Changes to a nanobody against a Streptomyces 4'-phosphopantetheinyl transferase family protein

The target was a 4'-phosphopantetheinyl transferase family protein from Streptomyces: MGIDAEESAPLPEGVLDLVALPPERDLVERLGAQSDAVAWDRLLFSCKEAVYKVWFPLAQRMLGFDGARIDIDSRGFFSAWFLVPPPRAAGAPVPRLTGRWLHRDGLILTAIALPLSVSGSPVRATHTRAPSRALLGTEKR

The starting binder was this nanobody, numbered sequentially along its chain: QVQLQESGGGLVQAGGSLRLSCAASGNILYTSNMGWYRQAPGKEREFVAAIYPGGLTFYADSVKGRFTISRDNAKNTVYLQMNSLKPEDTAVYYCASANGEYWGQGTQVTVSS

The predicted pose of the binder on its target:
Amino acid sequence: MGIDAEESAPLPEGVLDLVALPPERDLVERLGAQSDAVAWDRLLFSCKEAVYKVWFPLAQRMLGFDGARIDIDSRGFFSAWFLVPPPRAAGAPVPRLTGRWLHRDGLILTAIALPLSVSGSPVRATHTRAPSRALLGTEKR
Amino acid sequence: QVQLQESGGGLVQAGGSLRLSCAASGNILYTSNMGWYRQAPGKEREFVAAIYPGGLTFYADSVKGRFTISRDNAKNTVYLQMNSLKPEDTAVYYCASANGEYWGQGTQVTVSS
């Protein structure tokens, strides 16, 4: 799970150009043209921080700012595509993450939850173990 | 256009401490994500620690609780404080940018038993 919380304030000058891929810069401009209620550049940064928090337990190596491409919609969802060999979870590659974001009380929150692999193993016959549940980030609109 | 220069390596007895420094020059925004790797003789290079913008840090399991990564933004310098050193920490330590585009030349750390 990757969670990040930041004050809703613009990134310092010049920082967006170094952390954002070209399509991500276009995304921030588009979102800003639709609404100025959210510091969209800060939200992009927060999405990348949430990605790094998922990446490190799985990959045990550094991930650069250009190692993932973020897409954000105005409805509180974002996705991330790894642009490097993806990390693996439960023996399977994870090329894409999905997450939620919200803006409340001057804060930006981002959350990514990997579903725990509920093995699909039911509780054994009359005595099978209940599968573990994954907790996804809180959804709020 | 980015140069990374490590310092602070040396010989230290087991249980001792050592502080490595990595000074970055050139375009400092490319050095906002920095970290340390190490390579012992005959082994593959392995991740040690990373520090990201906003102060987010990560550590290899083998060094958690003993090593601390930090950054002095005014000097564009990243530090690795290494405490409770063990002979298995003996390696060449490399400073690197997050993308792996820039690496220092390495500094030898030797922990005697």
């Amino acid at each position: 799970m990757g969670i990040d919380a930041e004050e809703s304030a613009p990134l310092p000058e010049g920082v967006l150009d170094l952390v954002a891929l070209p399509p991500e810069r276009d995304l921030v401009e588009r979102l800003g043209a639709q609404s100025d209620a959210v510091a969209w550049d800060r939200l992009l940064f927060s999405c990348k921080e949430a990605v790094y928090k998922v990446w490190f337990p799985l990959a045990q190596r550094m991930l650069g700012f250009d190692g993932a491409r973020i897409d954000i919609d105005s409805r509180g969802f974002f996705s991330a595509w790894f642009l490097v060999p993806p990390p693996r979870a439960a023996g399977a590659p994870v090329p894409r993450l999905t997450g939620r974001w919200l803006h409340r009380d001057g804060l930006i929150l981002t959350a990514i939850a990997l579903p725990l692999s509920v093995s699909g193993s039911p509780v054994r016959a009359t005595h099978t173990r209940a599968p573990s549940r994954a907790l996804l980030g809180t959804e709020k609109r | 256009q980015v140069q990374l220069q490590e310092s602070g390596g040396g010989l230290v007895q087991a249980g001792g401490s050592l502080r490595l420094s990595c000074a970055a020059s050139g375009n400092i925004l490319y050095t906002s994500n920095m970290g340390w790797y190490r390579q012992a003789p005959g082994k593959e290079r392995e991740f040690v620690a990373a520090i990201y913008p906003g102060g987010l840090t990560f550590y290899a399991d083998s060094v958690k609780g003993r090593f601390t990564i930090s950054r002095d933004n005014a000097k564009n310098t990243v530090y690795l404080q290494m405490n409770s050193l063990k002979p298995e920490d003996t390696a060449v330590y490399y400073c690197a940018s997050a993308n792996g585009e820039y690496w220092g030349q390495g500094t030898q750390v030797t922990v005697s038993s």

All structures and binding effects described here were computed, not measured in a laboratory.

The first candidate combined Leu29Tyr in CDR1 with Phe58Tyr in CDR2. The binder's Leu29 had rested on target Leu18, and its Phe58 on target Tyr52, Lys53 and Phe56. The pair was predicted to be very harmful. No reliable pose emerged, and neither change could be blamed individually.

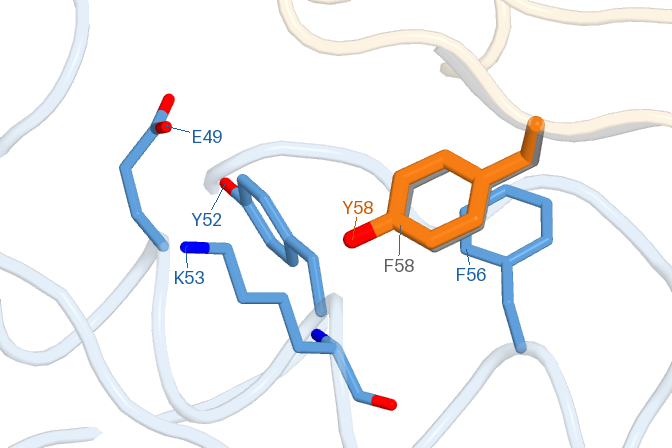
Phe58Tyr overlaid on the earlier pose, with the old side chain gray, the new one orange and target Glu49, Tyr52, Lys53 and Phe56 blue. Here and below, any dashes link polar atoms that lie close in one sampled model; the text follows the consensus of the predictions, so the two can differ.

Leu56Val shortened a CDR2 side chain that lay against target Glu49 and Lys53. The predicted effect was strongly negative. The binder could not be placed with confidence, perhaps because valine fell short of those residues.

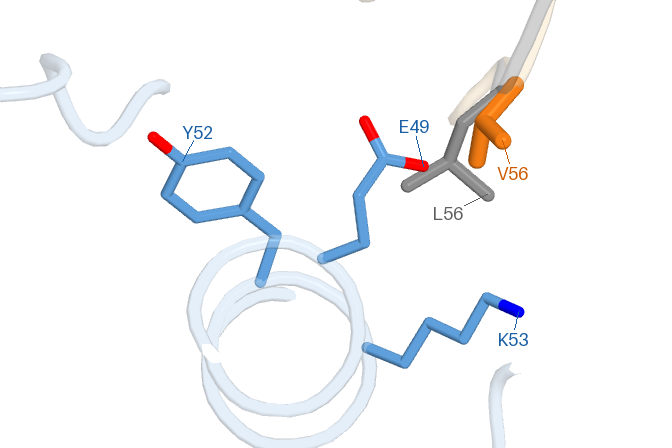
Leu56Val on the earlier pose, near target Glu49, Tyr52 and Lys53.

Tyr52Val replaced a CDR2 tyrosine that touched the target's Tyr52, Phe56 and Leu63 and hydrogen-bonded to that leucine's backbone. This was predicted to be very harmful. No dependable complex resulted, and valine probably lacked both the reach and the donor needed there.

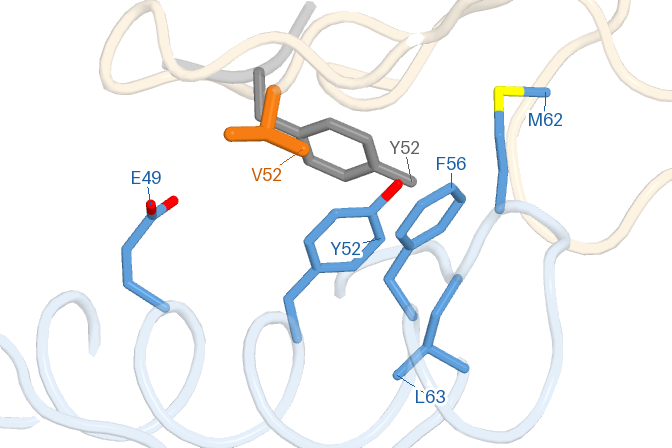
Tyr52Val among target Tyr52, Phe56 and Leu63.

Gly35Asn added a side chain where CDR1 only grazed target Met62. Its predicted effect was strongly negative, leaving no trustworthy pose. There may have been little room for more than glycine.

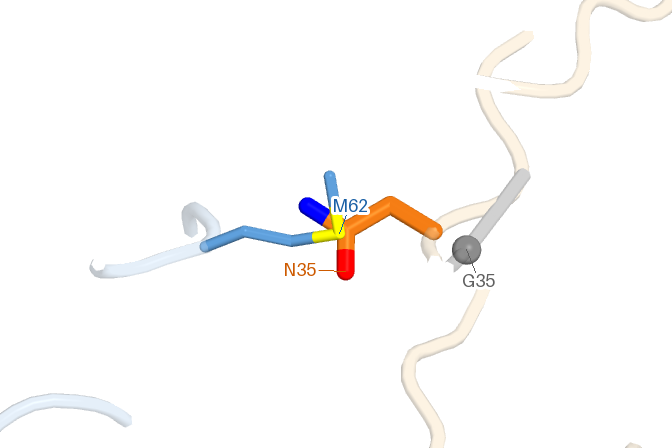
Gly35Asn on the earlier pose, beside target Met62.

Tyr52Asp put a carboxylate in place of the ring that reached target Phe56 and Leu63. It was predicted to be highly harmful, and the binding mode became uncertain. Aspartate is short and cannot donate a hydrogen bond when charged, which likely made it a poor substitute.

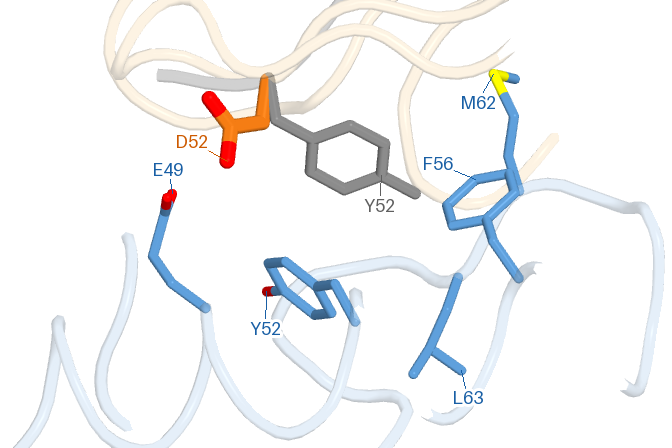
Tyr52Asp on the earlier pose, near target Glu49, Phe56 and Leu63.

Gly100Asp altered a CDR3 residue with no consistent target contact. The predicted effect was strongly positive, and this candidate became the working design. Asp100 itself only brushed target Arg61 and Met62, but the pose shifted. Binder Asn99 gained hydrogen bonds to target Asp66 and the Gly64 backbone, and binder Ser32 met target Phe65, while binder Phe47 left target Arg61 and Met62. The benefit was probably indirect, since replacing a flexible glycine can favor a different loop shape.

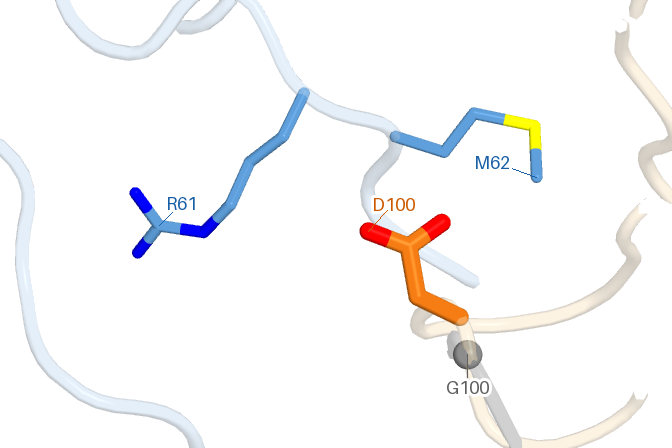
Gly100Asp near target Arg61 and Met62, with the old binder overlaid on the new pose.

Next, Leu29Val shortened the residue on target Leu18, while Tyr52Phe removed the hydroxyl from a ring now touching target Tyr52, Phe56, Leu63 and Phe65. Together they were predicted to be very harmful, with no convincing pose. Losing the hydrogen bond to target Leu63 was a plausible cause, but the valine could also have been responsible.

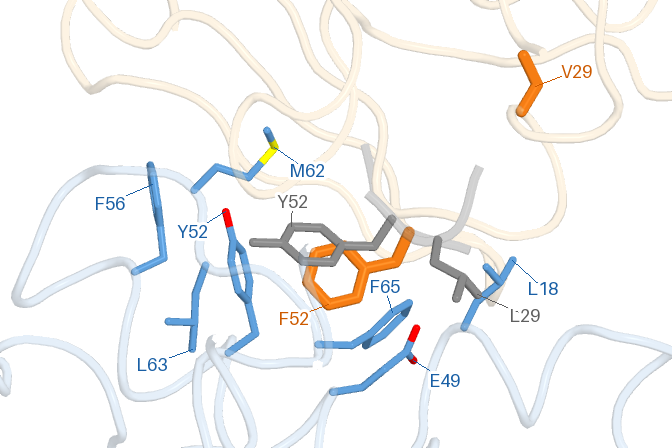
Tyr52Phe and Leu29Val with target Leu18, Phe56, Leu63 and Phe65.

Tyr52Arg exchanged the same ring, set among the target's aromatic residues, for a long cationic side chain. The predicted effect was negative. Arg52 kept the bond to the target's Leu63 backbone and the contact with its Tyr52, and added a salt bridge to its Glu49. That apparently did not repay the lost packing on target Phe56, Leu63 and Phe65. Binder Ser32 and Leu56 also lost contacts.

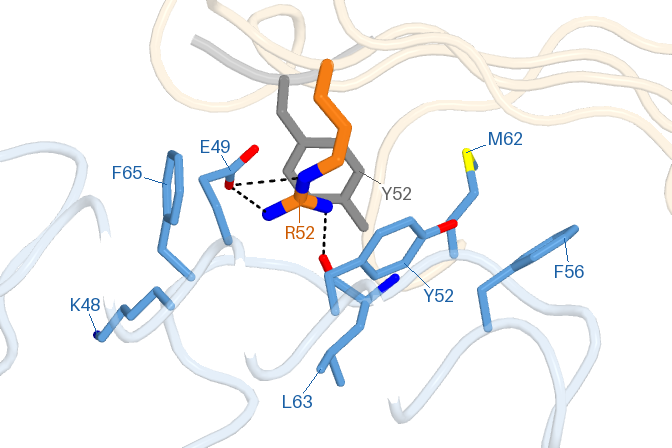
Tyr52Arg with target Glu49, Tyr52, Leu63 and Phe65.

Leu56Ile and Phe58Ser changed residues that between them covered target Glu49, Tyr52, Lys53 and Phe56. The combination was predicted to be very harmful. The binder moved, bringing Ile56 onto target Phe65, Arg133 and Leu135 and Ser58 onto target Arg133, while binder Leu29 and Ser32 lost their partners. Removing the ring may have loosened the original pose, although neither change was tested alone.

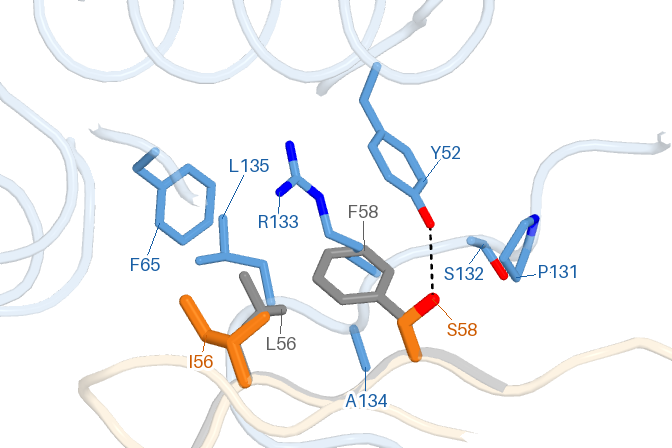
Leu56Ile and Phe58Ser near target Phe65, Arg133 and Leu135, with the old binder overlaid on the new pose.

Tyr52Arg was then paired with Pro53Trp. The tyrosine had bonded to the target's Leu63 backbone amid aromatic neighbors, and the proline had touched target Phe65. The pair was predicted to be helpful, and both joined Asp100 in the working design. In a shifted pose, Arg52 again engaged target Glu49, Tyr52 and the Leu63 backbone, while Trp53 spread across target Pro12, Val15, Leu18, Phe45 and Phe65. Because arginine alone had been unfavorable, the gain pointed to tryptophan, whose broad indole likely suited this hydrophobic patch. Whether it needed the arginine remained untested.

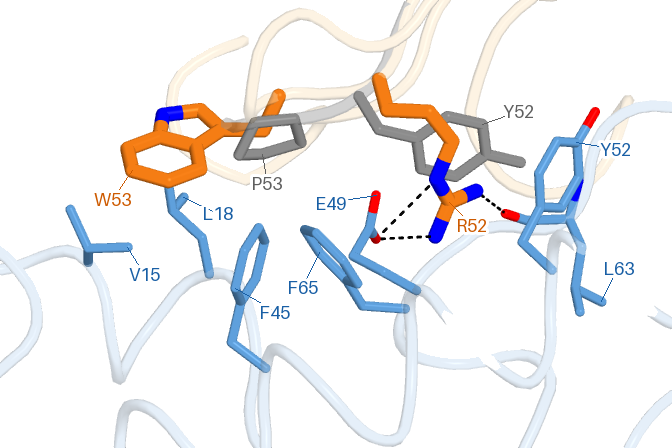
Tyr52Arg and Pro53Trp with target Val15, Leu18, Phe45, Glu49 and Phe65.

Ser32Phe and Gly54Phe introduced rings where serine had leaned on target Phe65 and glycine had skimmed target Phe45. The predicted effect was strongly negative, and no reliable complex emerged. Crowding around binder Trp53 or strain in CDR2 could explain this, with either change responsible.

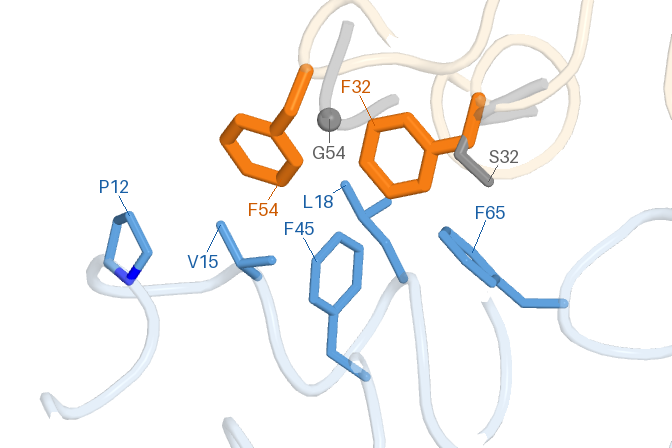
Ser32Phe and Gly54Phe on the earlier pose, near target Leu18, Phe45 and Phe65.

Asn33Ile made a CDR1 residue on target Phe65 hydrophobic. It was predicted to be harmless but offered no clear gain, so the working design kept asparagine. Ile33 lay against target Tyr52 and Met62, and binder Ser32 bonded to the target's Phe65 backbone, while binder Trp53 lost target Pro12. Gains and losses seemed to cancel.

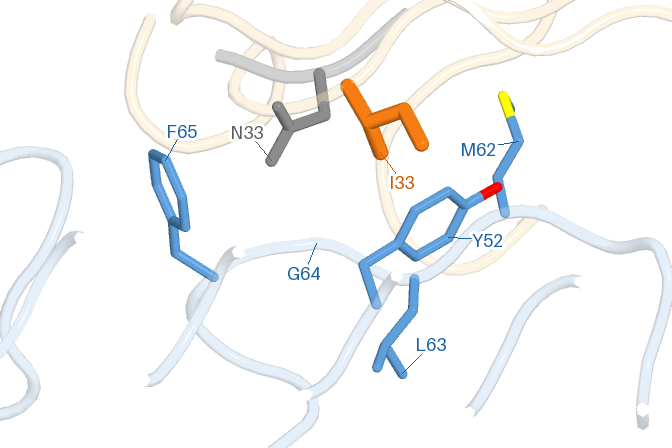
Asn33Ile with target Tyr52, Met62 and Phe65.

Gly35Pro replaced the glycine that lightly touched target Met62. This was predicted to be very harmful and gave no dependable pose. Taken with the asparagine result, it suggested that the position needed glycine's small size or backbone freedom.

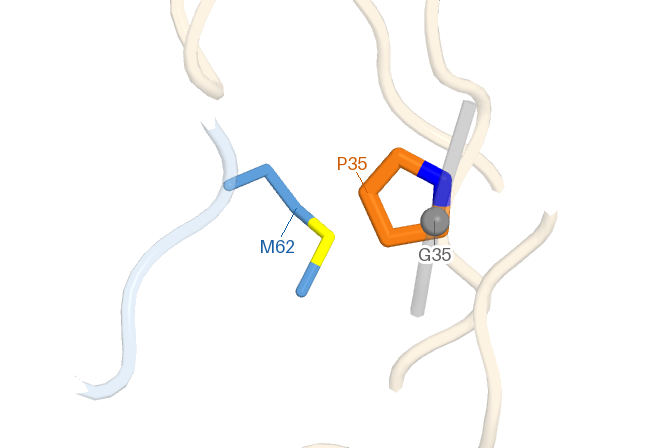
Gly35Pro beside target Met62.

Leu29Tyr was tried alone, at a leucine that now only grazed target Leu18. The predicted effect was strongly negative. Tyr29 settled against that residue and other contacts appeared, though binder Trp53 lost target Phe65. The contacts did not readily explain so large a penalty.

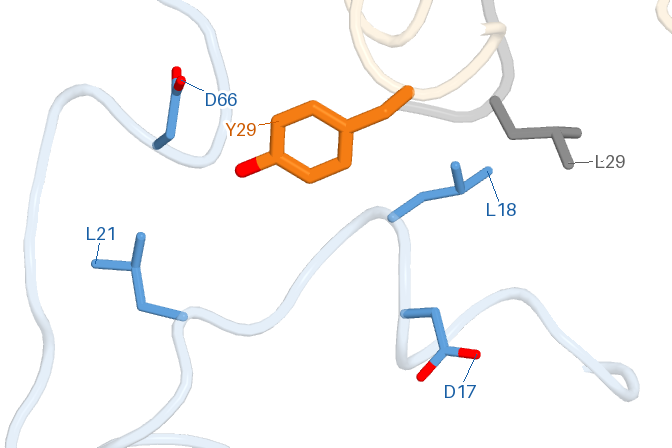
Leu29Tyr near target Asp17, Leu18 and Leu21, with the old binder overlaid on the new pose.

Asn33Phe came with Tyr59Arg, replacing an asparagine on target Phe65 and a tyrosine in marginal contact with target Phe56. The candidate was predicted to be highly harmful. Phe33 reached target Tyr52, Met62, Leu63 and Gly64, whereas Arg59 found no lasting partner. The ring may have been too bulky where isoleucine had fitted, or binder Tyr59 may have supported CDR2.

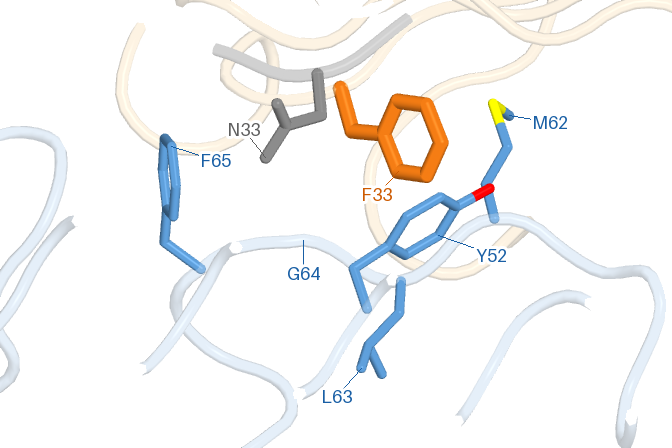
Asn33Phe with target Tyr52, Met62, Leu63 and Gly64.

Arg52Ser shortened the residue linking target Glu49, Tyr52 and the Leu63 backbone. Its predicted effect was strongly negative. Serine still touched target Tyr52 and hydrogen-bonded to target Glu49, but the salt bridge and backbone bond disappeared. The pose shifted, and binder Trp53 lost target Pro12 and Val15. As with valine and aspartate, insufficient reach was a likely cause.

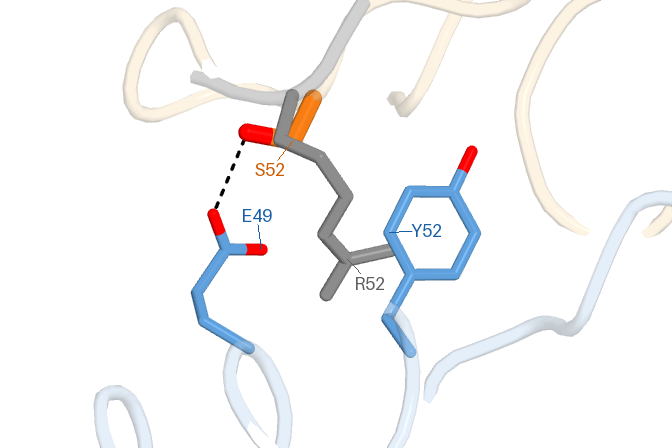
Arg52Ser near target Glu49 and Tyr52, with the old binder overlaid on the new pose.

Phe58Leu substituted an aliphatic side chain for the ring on target Tyr52, Lys53 and Phe56. It was predicted to be harmful. Leu58 kept both aromatic partners but lost the lysine, and the pose shifted. Binder Arg52 and Trp53 picked up contacts, which apparently could not replace the ring's flat packing surface.

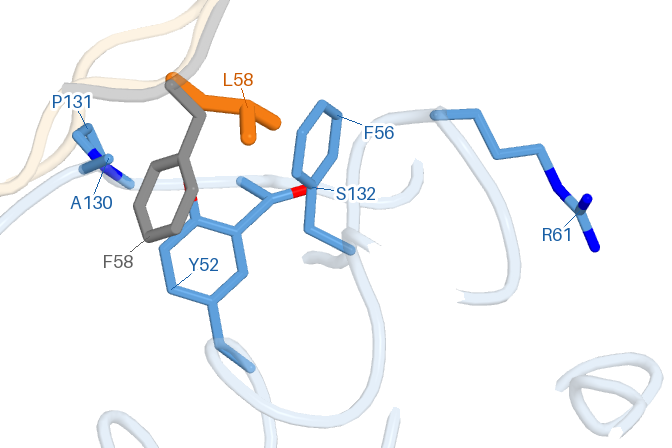
Phe58Leu near target Tyr52 and Phe56, with the old binder overlaid on the new pose.

The best design overall carried Tyr52Arg, Pro53Trp and Gly100Asp. Their combined predicted effect relative to the start was strongly positive, and the interface was modelled with confidence.

Its sequence was: QVQLQESGGGLVQAGGSLRLSCAASGNILYTSNMGWYRQAPGKEREFVAAIRWGGLTFYADSVKGRFTISRDNAKNTVYLQMNSLKPEDTAVYYCASANDEYWGQGTQVTVSS

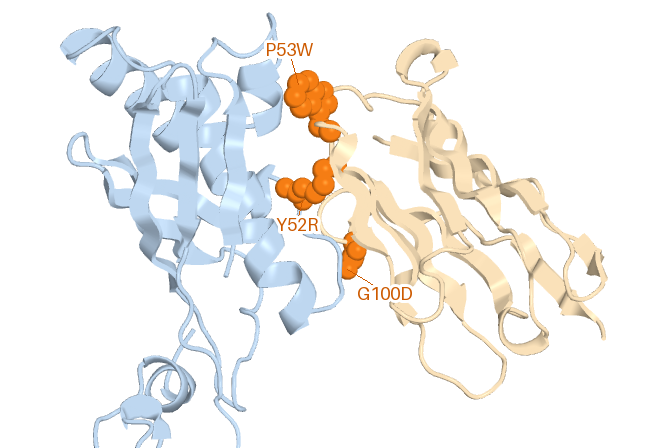
The final complex, with the target pale blue, the binder pale orange and the changed side chains as orange spheres.

Against this target, the predictions favored an interface centered on CDR2. Binder position 53 was best served by tryptophan over the target's hydrophobic patch around Val15, Leu18, Phe45 and Phe65, and position 58 by phenylalanine against target Tyr52, Lys53 and Phe56. Position 52 appeared to need a long hydrogen-bond donor reaching the target's Leu63 backbone, either tyrosine or, alongside Trp53, arginine. In CDR3, Asp100 was favored, probably for helping binder Asn99 meet target Gly64 and Asp66. Binder Ser32 and Asn33 rested on target Phe65, with isoleucine tolerated at 33, and framework Tyr37 and Phe47, never varied, covered target Phe56 and Gln60 through Met62.

The predictions argued against short side chains at binder position 52 and against the replacements tried for Leu29, Gly35, Leu56 and Phe58. Extra aromatic bulk in CDR1 was disfavored in every candidate that carried it, even when it added contacts.